# Side-chain replacements in a minibinder for a MurR/RpiR family regulator

The starting design is a 67-residue minibinder, two helices joined by a loop, set against a MurR/RpiR family transcriptional regulator from Enterobacterales.

Target: MAYVQRHFSDVTDNITDTLNKMNAQDLEKAIALLCDPEKRLYVIGSASANALAEYFYLLGRYIKKDIVLLDANIGNLPHKLVDSRRGDVLLAISYFRFSSVTTRLVRWFHQHRGDTVVITDREVNPFSHFASVVLLTESRHKGLFNSRSAGFVLIEALVNYMGEVTGKELGDNFQVMESLFEEFNVFNK

Starting binder: MDKAEILDILEELLFDVALKISDASDGDDFAESDHGISDEDRKEYKELEILFKIILEMIEELEEEEQ

Predicted starting complex, target first:
Amino acid sequence: MAYVQRHFSDVTDNITDTLNKMNAQDLEKAIALLCDPEKRLYVIGSASANALAEYFYLLGRYIKKDIVLLDANIGNLPHKLVDSRRGDVLLAISYFRFSSVTTRLVRWFHQHRGDTVVITDREVNPFSHFASVVLLTESRHKGLFNSRSAGFVLIEALVNYMGEVTGKELGDNFQVMESLFEEFNVFNK
Amino acid sequence: MDKAEILDILEELLFDVALKISDASDGDDFAESDHGISDEDRKEYKELEILFKIILEMIEELEEEEQ
């Protein structure tokens, strides 16, 4: 019990520190980029960050139609990105011991496409010079693994805020998603 | 060599260092303090972070001179 209580305490501190360090202007810029209805949004994460990218994608599809979840499998990235256009947006999630695939993609977007929003856990990171916005989440933990819990809280906050900014258009996406869930018996059947 | 050429060189160096920081294995989720990076790897990362900061400061100083 004491071990678990310490973990919850550490995660709570990470969430609090993440919020206290967050720059409001960076958050607003990130939301503006992520919500832009004229731009396709690509999302990438590797290793445990892939779980955050998938979570963003699954929730974000209720709000924004043109989100593409990328697999960090380098062999398939060109095929997924060939249809990308100048002005499209990348959301990249990468934590300490940073993904080289993600680093290459962030620079490629900077040079050839558009703005990048990066979620990471270090102020010194390989993305910051090329990215338009860097949002920091605390992930350090005294146990065996770094914690991604503050990252999940941020993803939830971002998607909910995107929903608030988007407004009435939510109804259409919700109805389509609910119809598909019913057709495929995703829930309670 | 003009300012734009110097900036191009510095940005390529920054990217090379960024890739060295990024290289190794994706998904190292272990905490640094107890079970994460070896002492040798930890030292290497710190040295690369210092180099990255130096190059980034040089770029920022040159960009600030562009008034």

Helix 1 lies along target F98, T103, R104, R107, P126, H129 and F130. The acidic loop reaches target S48, R97, R122 and L144 to R148, while helix 2 rests against target V124 to P126 and H129. All structures and binding outcomes here are computed, not measured. Every replacement is in the binder and is made on the current lead, initially the starting design.

## 1. Positions 12, 14, 59 and 63

Replacing E to I at position 12, L to F at 14, I to T at 59 and E to L at 63 weakens predicted affinity. The model cannot place this variant reliably. Losing the salt bridge from binder E12 to target R107, or crowding target H129 with F14, may contribute.

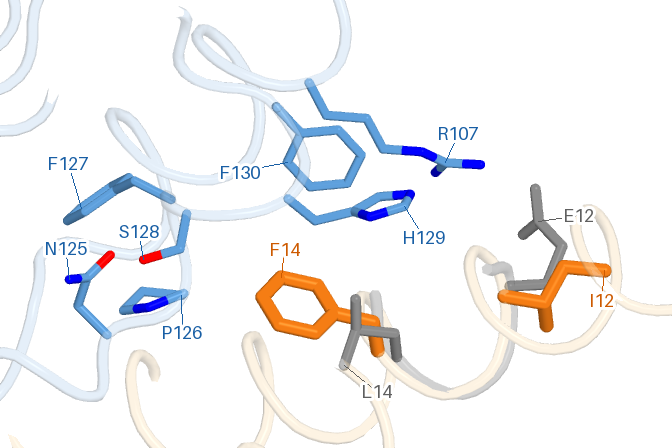
L to F at 14 and E to I at 12 near target R107, H129 and F130, with old side chains gray, new ones orange and target residues blue. Only one of the repeated predictions is pictured each time, with dashes for its possible hydrogen bonds; some don't hold up in repeat predictions, and the text doesn't count them.

## 2. Position 22

S to V at position 22 produces much tighter predicted binding and becomes the current lead. Serine lies against target F98 and S100 and hydrogen-bonds to T103. Valine gives up that bond but nestles against all of these and P126, suggesting that the site prefers a compact nonpolar group. The binder also shifts, bringing its L14 onto target F130 and breaking its D28 salt bridge to target R97.

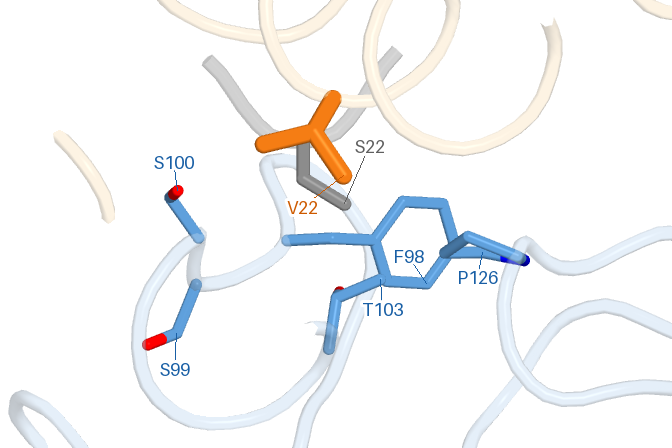
S to V at 22, with target F98, S100, T103 and P126.

## 3. Position 18

The binder with A to M at position 18 should bind far less avidly than the current lead. Alanine sits against target P126, whereas methionine yields no dependable docked structure, probably because there is too little room.

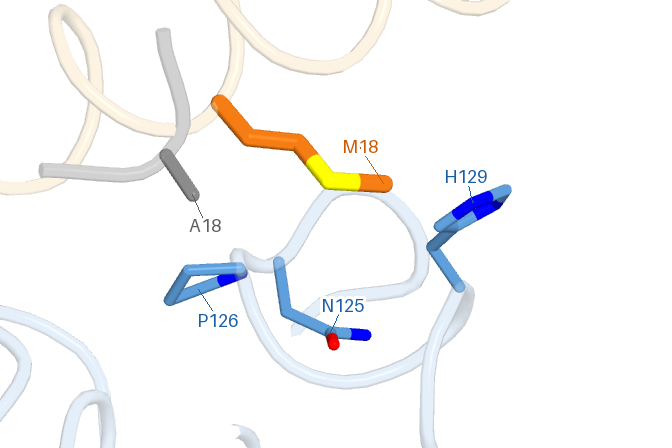
A to M at 18, with target N125, P126 and H129.

## 4. Positions 19, 26, 29 and 63

The variant with L to M at position 19, D to N at 26, D to G at 29 and E to L at 63 is predicted to be a stronger binder, and all four are carried forward. Where leucine reaches only target R104, flexible M19 also covers S100 and T103. Binder D26 only grazes target R97, but N26 lies against it and hydrogen-bonds to the target F98 backbone. Binder G29 adds a backbone hydrogen bond to target R97, while position 63 remains peripheral. The gain cannot be assigned to one replacement.

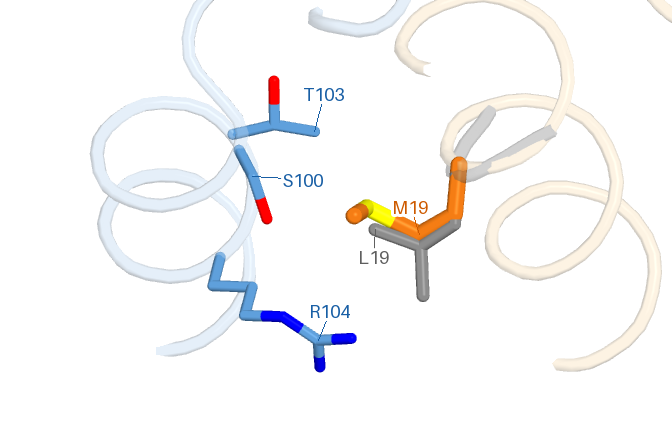
L to M at 19, with target S100, T103 and R104.

## 5. Positions 15, 32, 37 and 49

With F to A at position 15, E to D at 32, I to V at 37 and E to I at 49, the modelled grip is much worse. Binder F15 spans target T103, R104, R107 and F130, while alanine reaches only R107, making the missing ring a likely cause. Binder D32 keeps the salt bridge to target R148 but loses A47. The other two retain their partners.

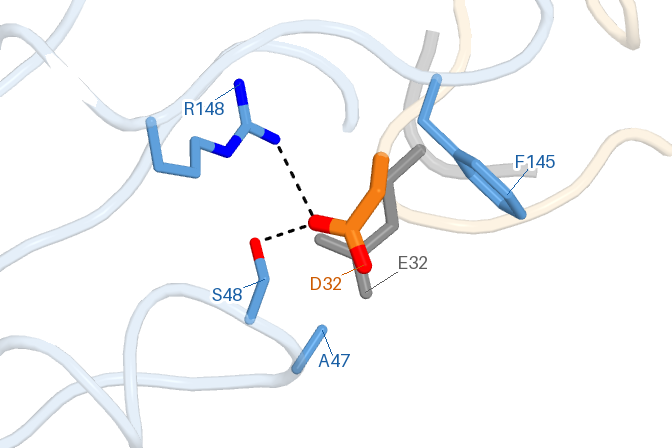
E to D at 32, with target A47, S48, F145 and R148.

## 6. Positions 18, 26, 31 and 45

Combining A to G at position 18, N to H at 26, A to L at 31 and Y to L at 45 sharply weakens predicted affinity. No reliable binding arrangement emerges, so the cause is uncertain. Glycine removes the methyl group facing target P126 and may loosen the helix, and histidine may not reproduce the bond from binder N26 to target F98.

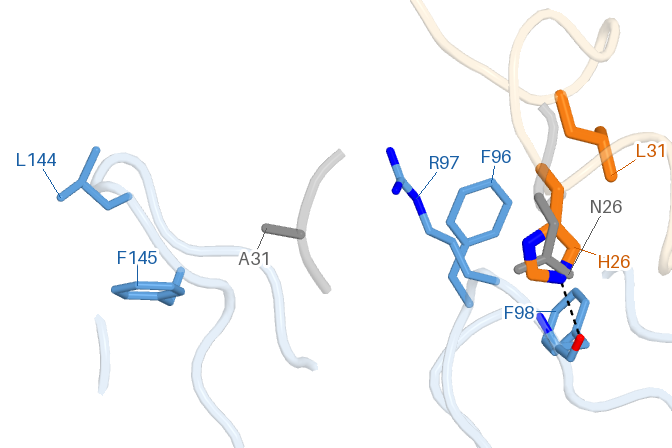
N to H at 26 and A to L at 31, with target F96, R97, F98 and F145.

## 7. Positions 22, 32, 33 and 59

Together, V to M at position 22, E to Q at 32, S to V at 33 and I to Q at 59 produce much looser predicted binding. Binder M22 loses target T103, and uncharged Q32 forfeits the salt bridge to target R148 and hydrogen bonds to S48. Binder V33 lacks the hydroxyl that bonds to the target L144 backbone. Any of these could matter, whereas position 59 stays marginal.

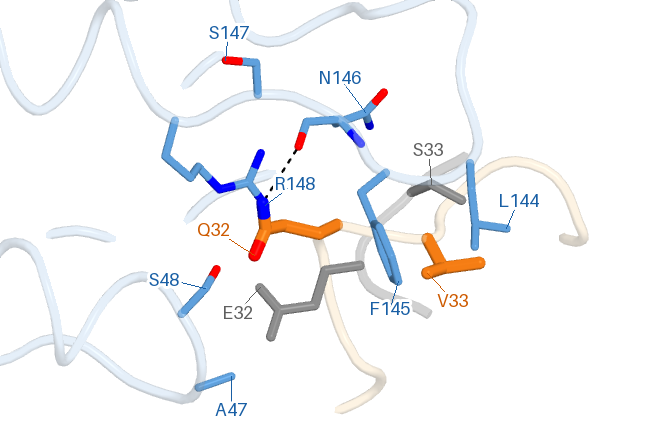
E to Q at 32 and S to V at 33, with target S48, L144, F145 and R148.

## 8. Position 33

The binder with S to K at position 33 should bind about as avidly as the current lead, which is retained. Lysine trades serine's hydrogen bond to the target L144 backbone for bonds to N146 and the H141 and G143 backbones. Binder D34 and I37 meanwhile lose their packing on target F96, perhaps offsetting the new bonds.

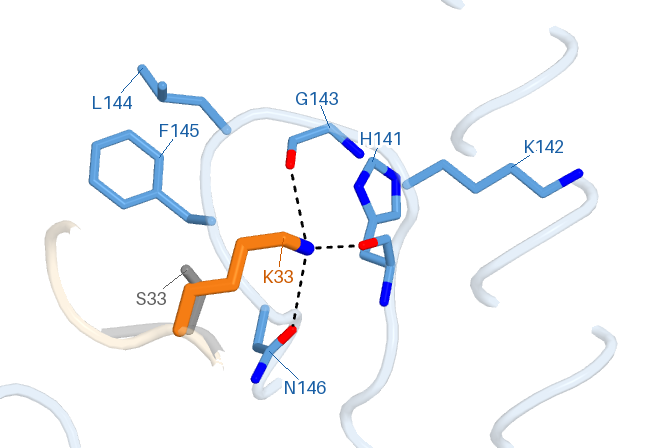
S to K at 33, with target H141, G143, L144 and N146.

## 9. Positions 14, 29, 45 and 52

The variant with L to K at position 14, G to D at 29, Y to I at 45 and F to Y at 52 is computed to be a far weaker binder. Binder K14 abandons target H129 and F130, D29 loses the backbone bond to target R97, and Y52 moves from target P126 and S128 to V124. The whole binder shifts, drawing its F15 off target R104 and R107. Added polarity at packing positions may be responsible.

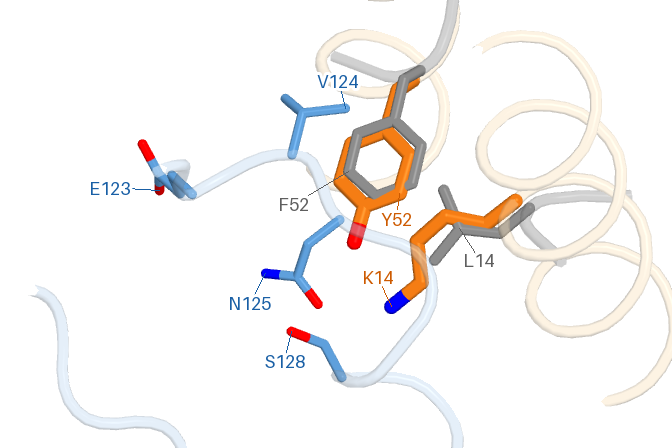
F to Y at 52 and L to K at 14, with the old binder laid onto the new pose, near target V124, N125 and S128.

## 10. Position 14

With L to D at position 14, the binder is expected to grip the target worse. Aspartate hydrogen-bonds to target H129 but gives up leucine's contact with F130, and binder E11 loses its own bond to that histidine. Nonpolar coverage appears more valuable here than the exchanged hydrogen bond.

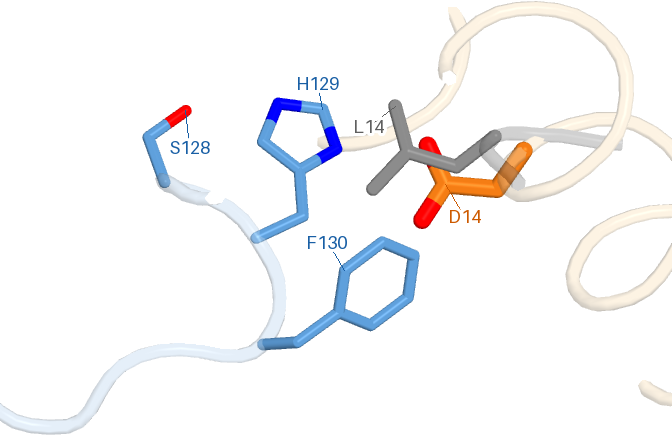
L to D at 14, with target S128, H129 and F130.

## 11. Positions 11, 26, 32 and 52

Introducing E to Q at position 11, N to Q at 26, E to Y at 32 and F to I at 52 greatly weakens predicted affinity. Binder Q11 loses target H129, and Y32 cannot pair with the charge of target R148. The smaller I52 leaves target P126 and S128, although Q26 still bonds to the target F98 backbone. The losses are too dispersed to single one out.

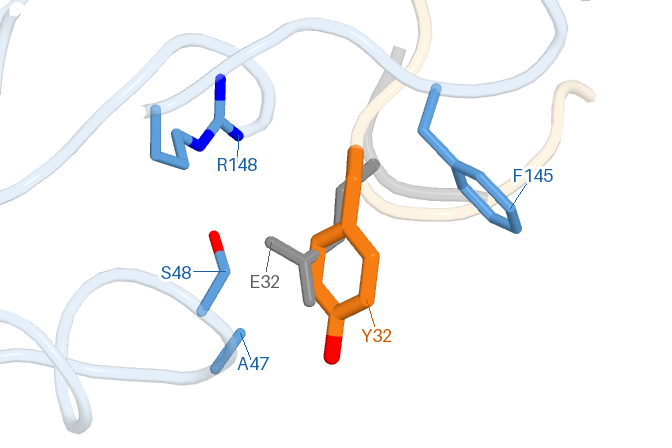
E to Y at 32, with target A47, S48, F145 and R148.

## 12. Positions 15, 19, 45 and 53

The combination of F to D at position 15, M to Q at 19, Y to V at 45 and K to M at 53 produces far looser predicted binding. The model finds no convincing placement. Plausibly, polar groups at 15 and 19 cannot replace the nonpolar surface covering target T103, R104 and F130.

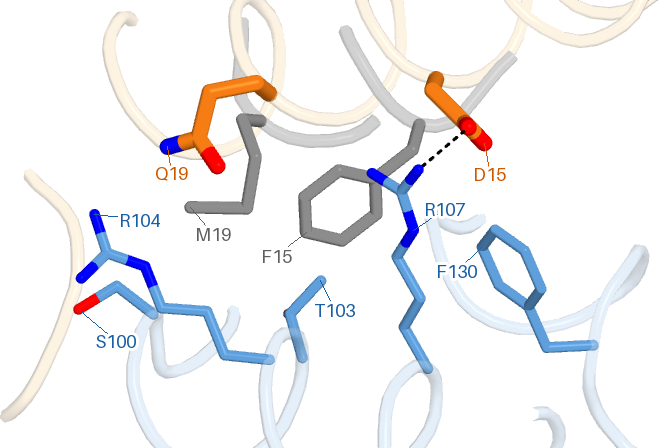
F to D at 15 and M to Q at 19, with target T103, R104, R107 and F130.

## 13. Positions 19, 22, 26 and 34

The binder with M to I at position 19, V to A at 22, N to Q at 26 and D to E at 34 should bind much less avidly. Binder I19 loses target S100, and A22 loses target T103 and P126, which suggests an underfilled interface. Binder Q26 still hydrogen-bonds to the target backbone but stops packing on R97, while E34 preserves aspartate's contacts.

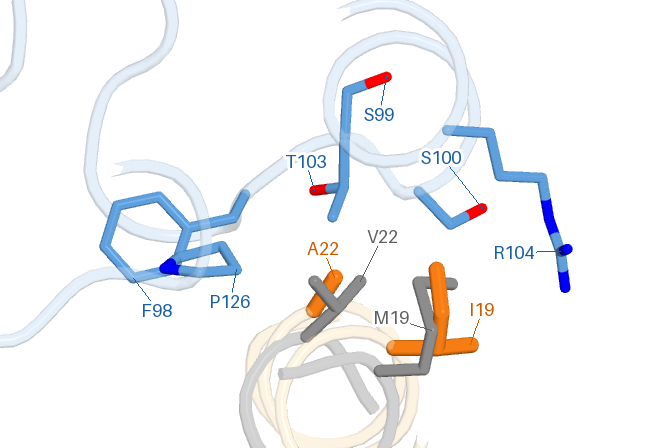
V to A at 22 and M to I at 19, with target F98, S100, T103, R104 and P126.

## 14. Position 55

The variant with I to V at position 55 is predicted to be an equivalent binder and is not kept. Neither side chain touches the target consistently, so trimming a methyl group presumably matters little.

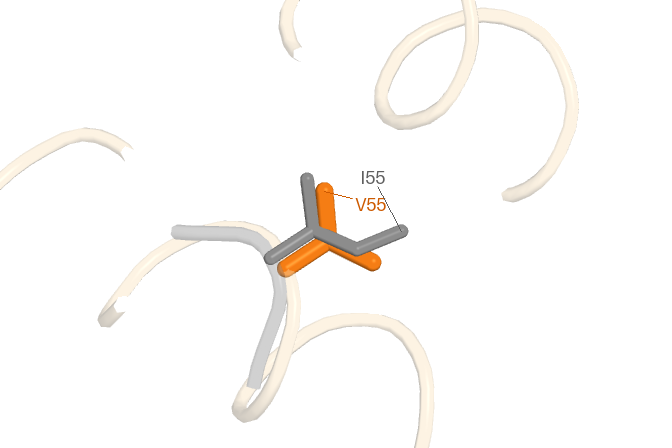
I to V at 55, with no target residue close enough to draw.

## 15. Position 34

With D to E at position 34, the modelled grip is about the same, and the current lead stands. Both acids rest on target F96 and form a salt bridge with R122, so either length seems to fit.

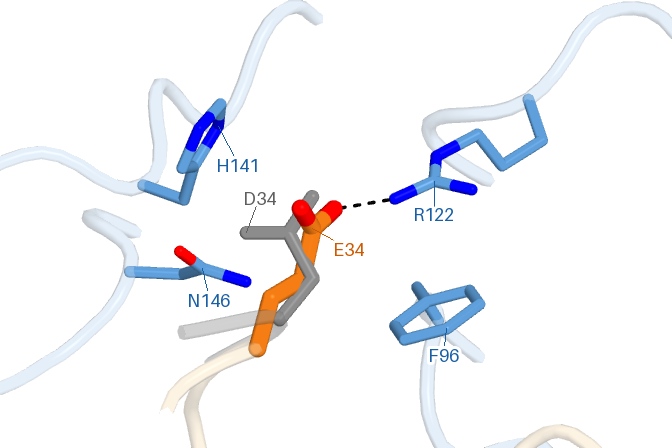
D to E at 34, with target F96 and R122.

## 16. Positions 31, 33, 34 and 66

Making A to L at position 31, S to K at 33, D to E at 34 and E to M at 66 improves predicted affinity, and all four are kept. Binder K33 again bonds to the target H141 and G143 backbones, while E34 now pairs with target R140 as well as R122. Binder L31 keeps its backbone bond to target R97 but loses F145, and M66 has no lasting contact. Since K33 and E34 are each neutral alone, the gain may reflect their cooperation or the other replacements.

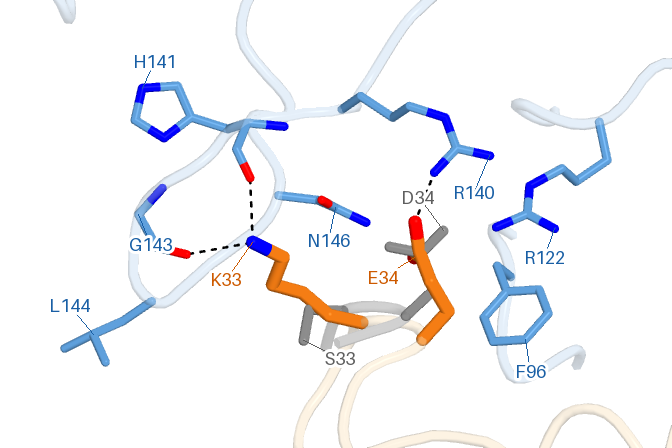
S to K at 33 and D to E at 34, with target R122, R140, H141 and G143.

## What the target wants

Variant 16, which also carries the replacements from variants 2 and 4, is the best design overall. Its modelled interface is confident, and it is predicted to bind far better than the start.

Final binder: MDKAEILDILEELLFDVAMKIVDASNGDGFLEKEHGISDEDRKEYKELEILFKIILEMIEELLEEMQ

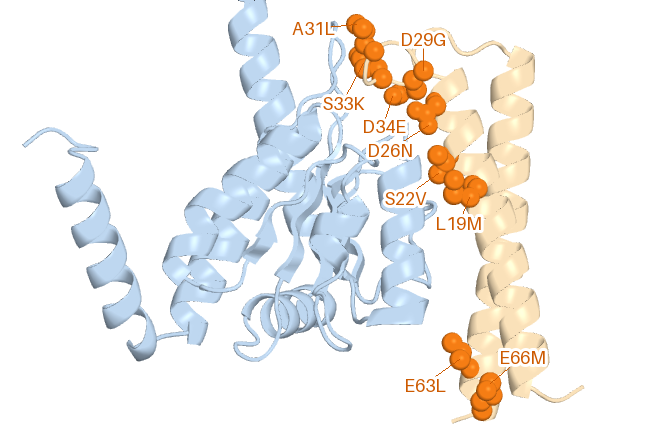
The final complex, with the target pale blue, the binder pale orange and side chains that differ from the start as orange spheres.

The predictions favor a closely fitted nonpolar face on binder helix 1. Single replacements support valine at 22 against target F98, T103 and P126, small alanine at 18, and leucine at 14 over target H129 and F130. Combined replacements suggest, less firmly, an aromatic ring at 15, methionine at 19, asparagine at 26 for the target F98 backbone, and phenylalanine at 52 beside target P126.

In the loop, the predictions favor acids facing arginines: binder E32 for target R148, and E34 for target R122 and R140. Binder K33 complements exposed target backbone, though it brings no predicted gain alone. The changes to avoid are bulk at 18, charge at 14 and, more tentatively, resizing V22, removing the ring at 15 or 52, or neutralizing E32.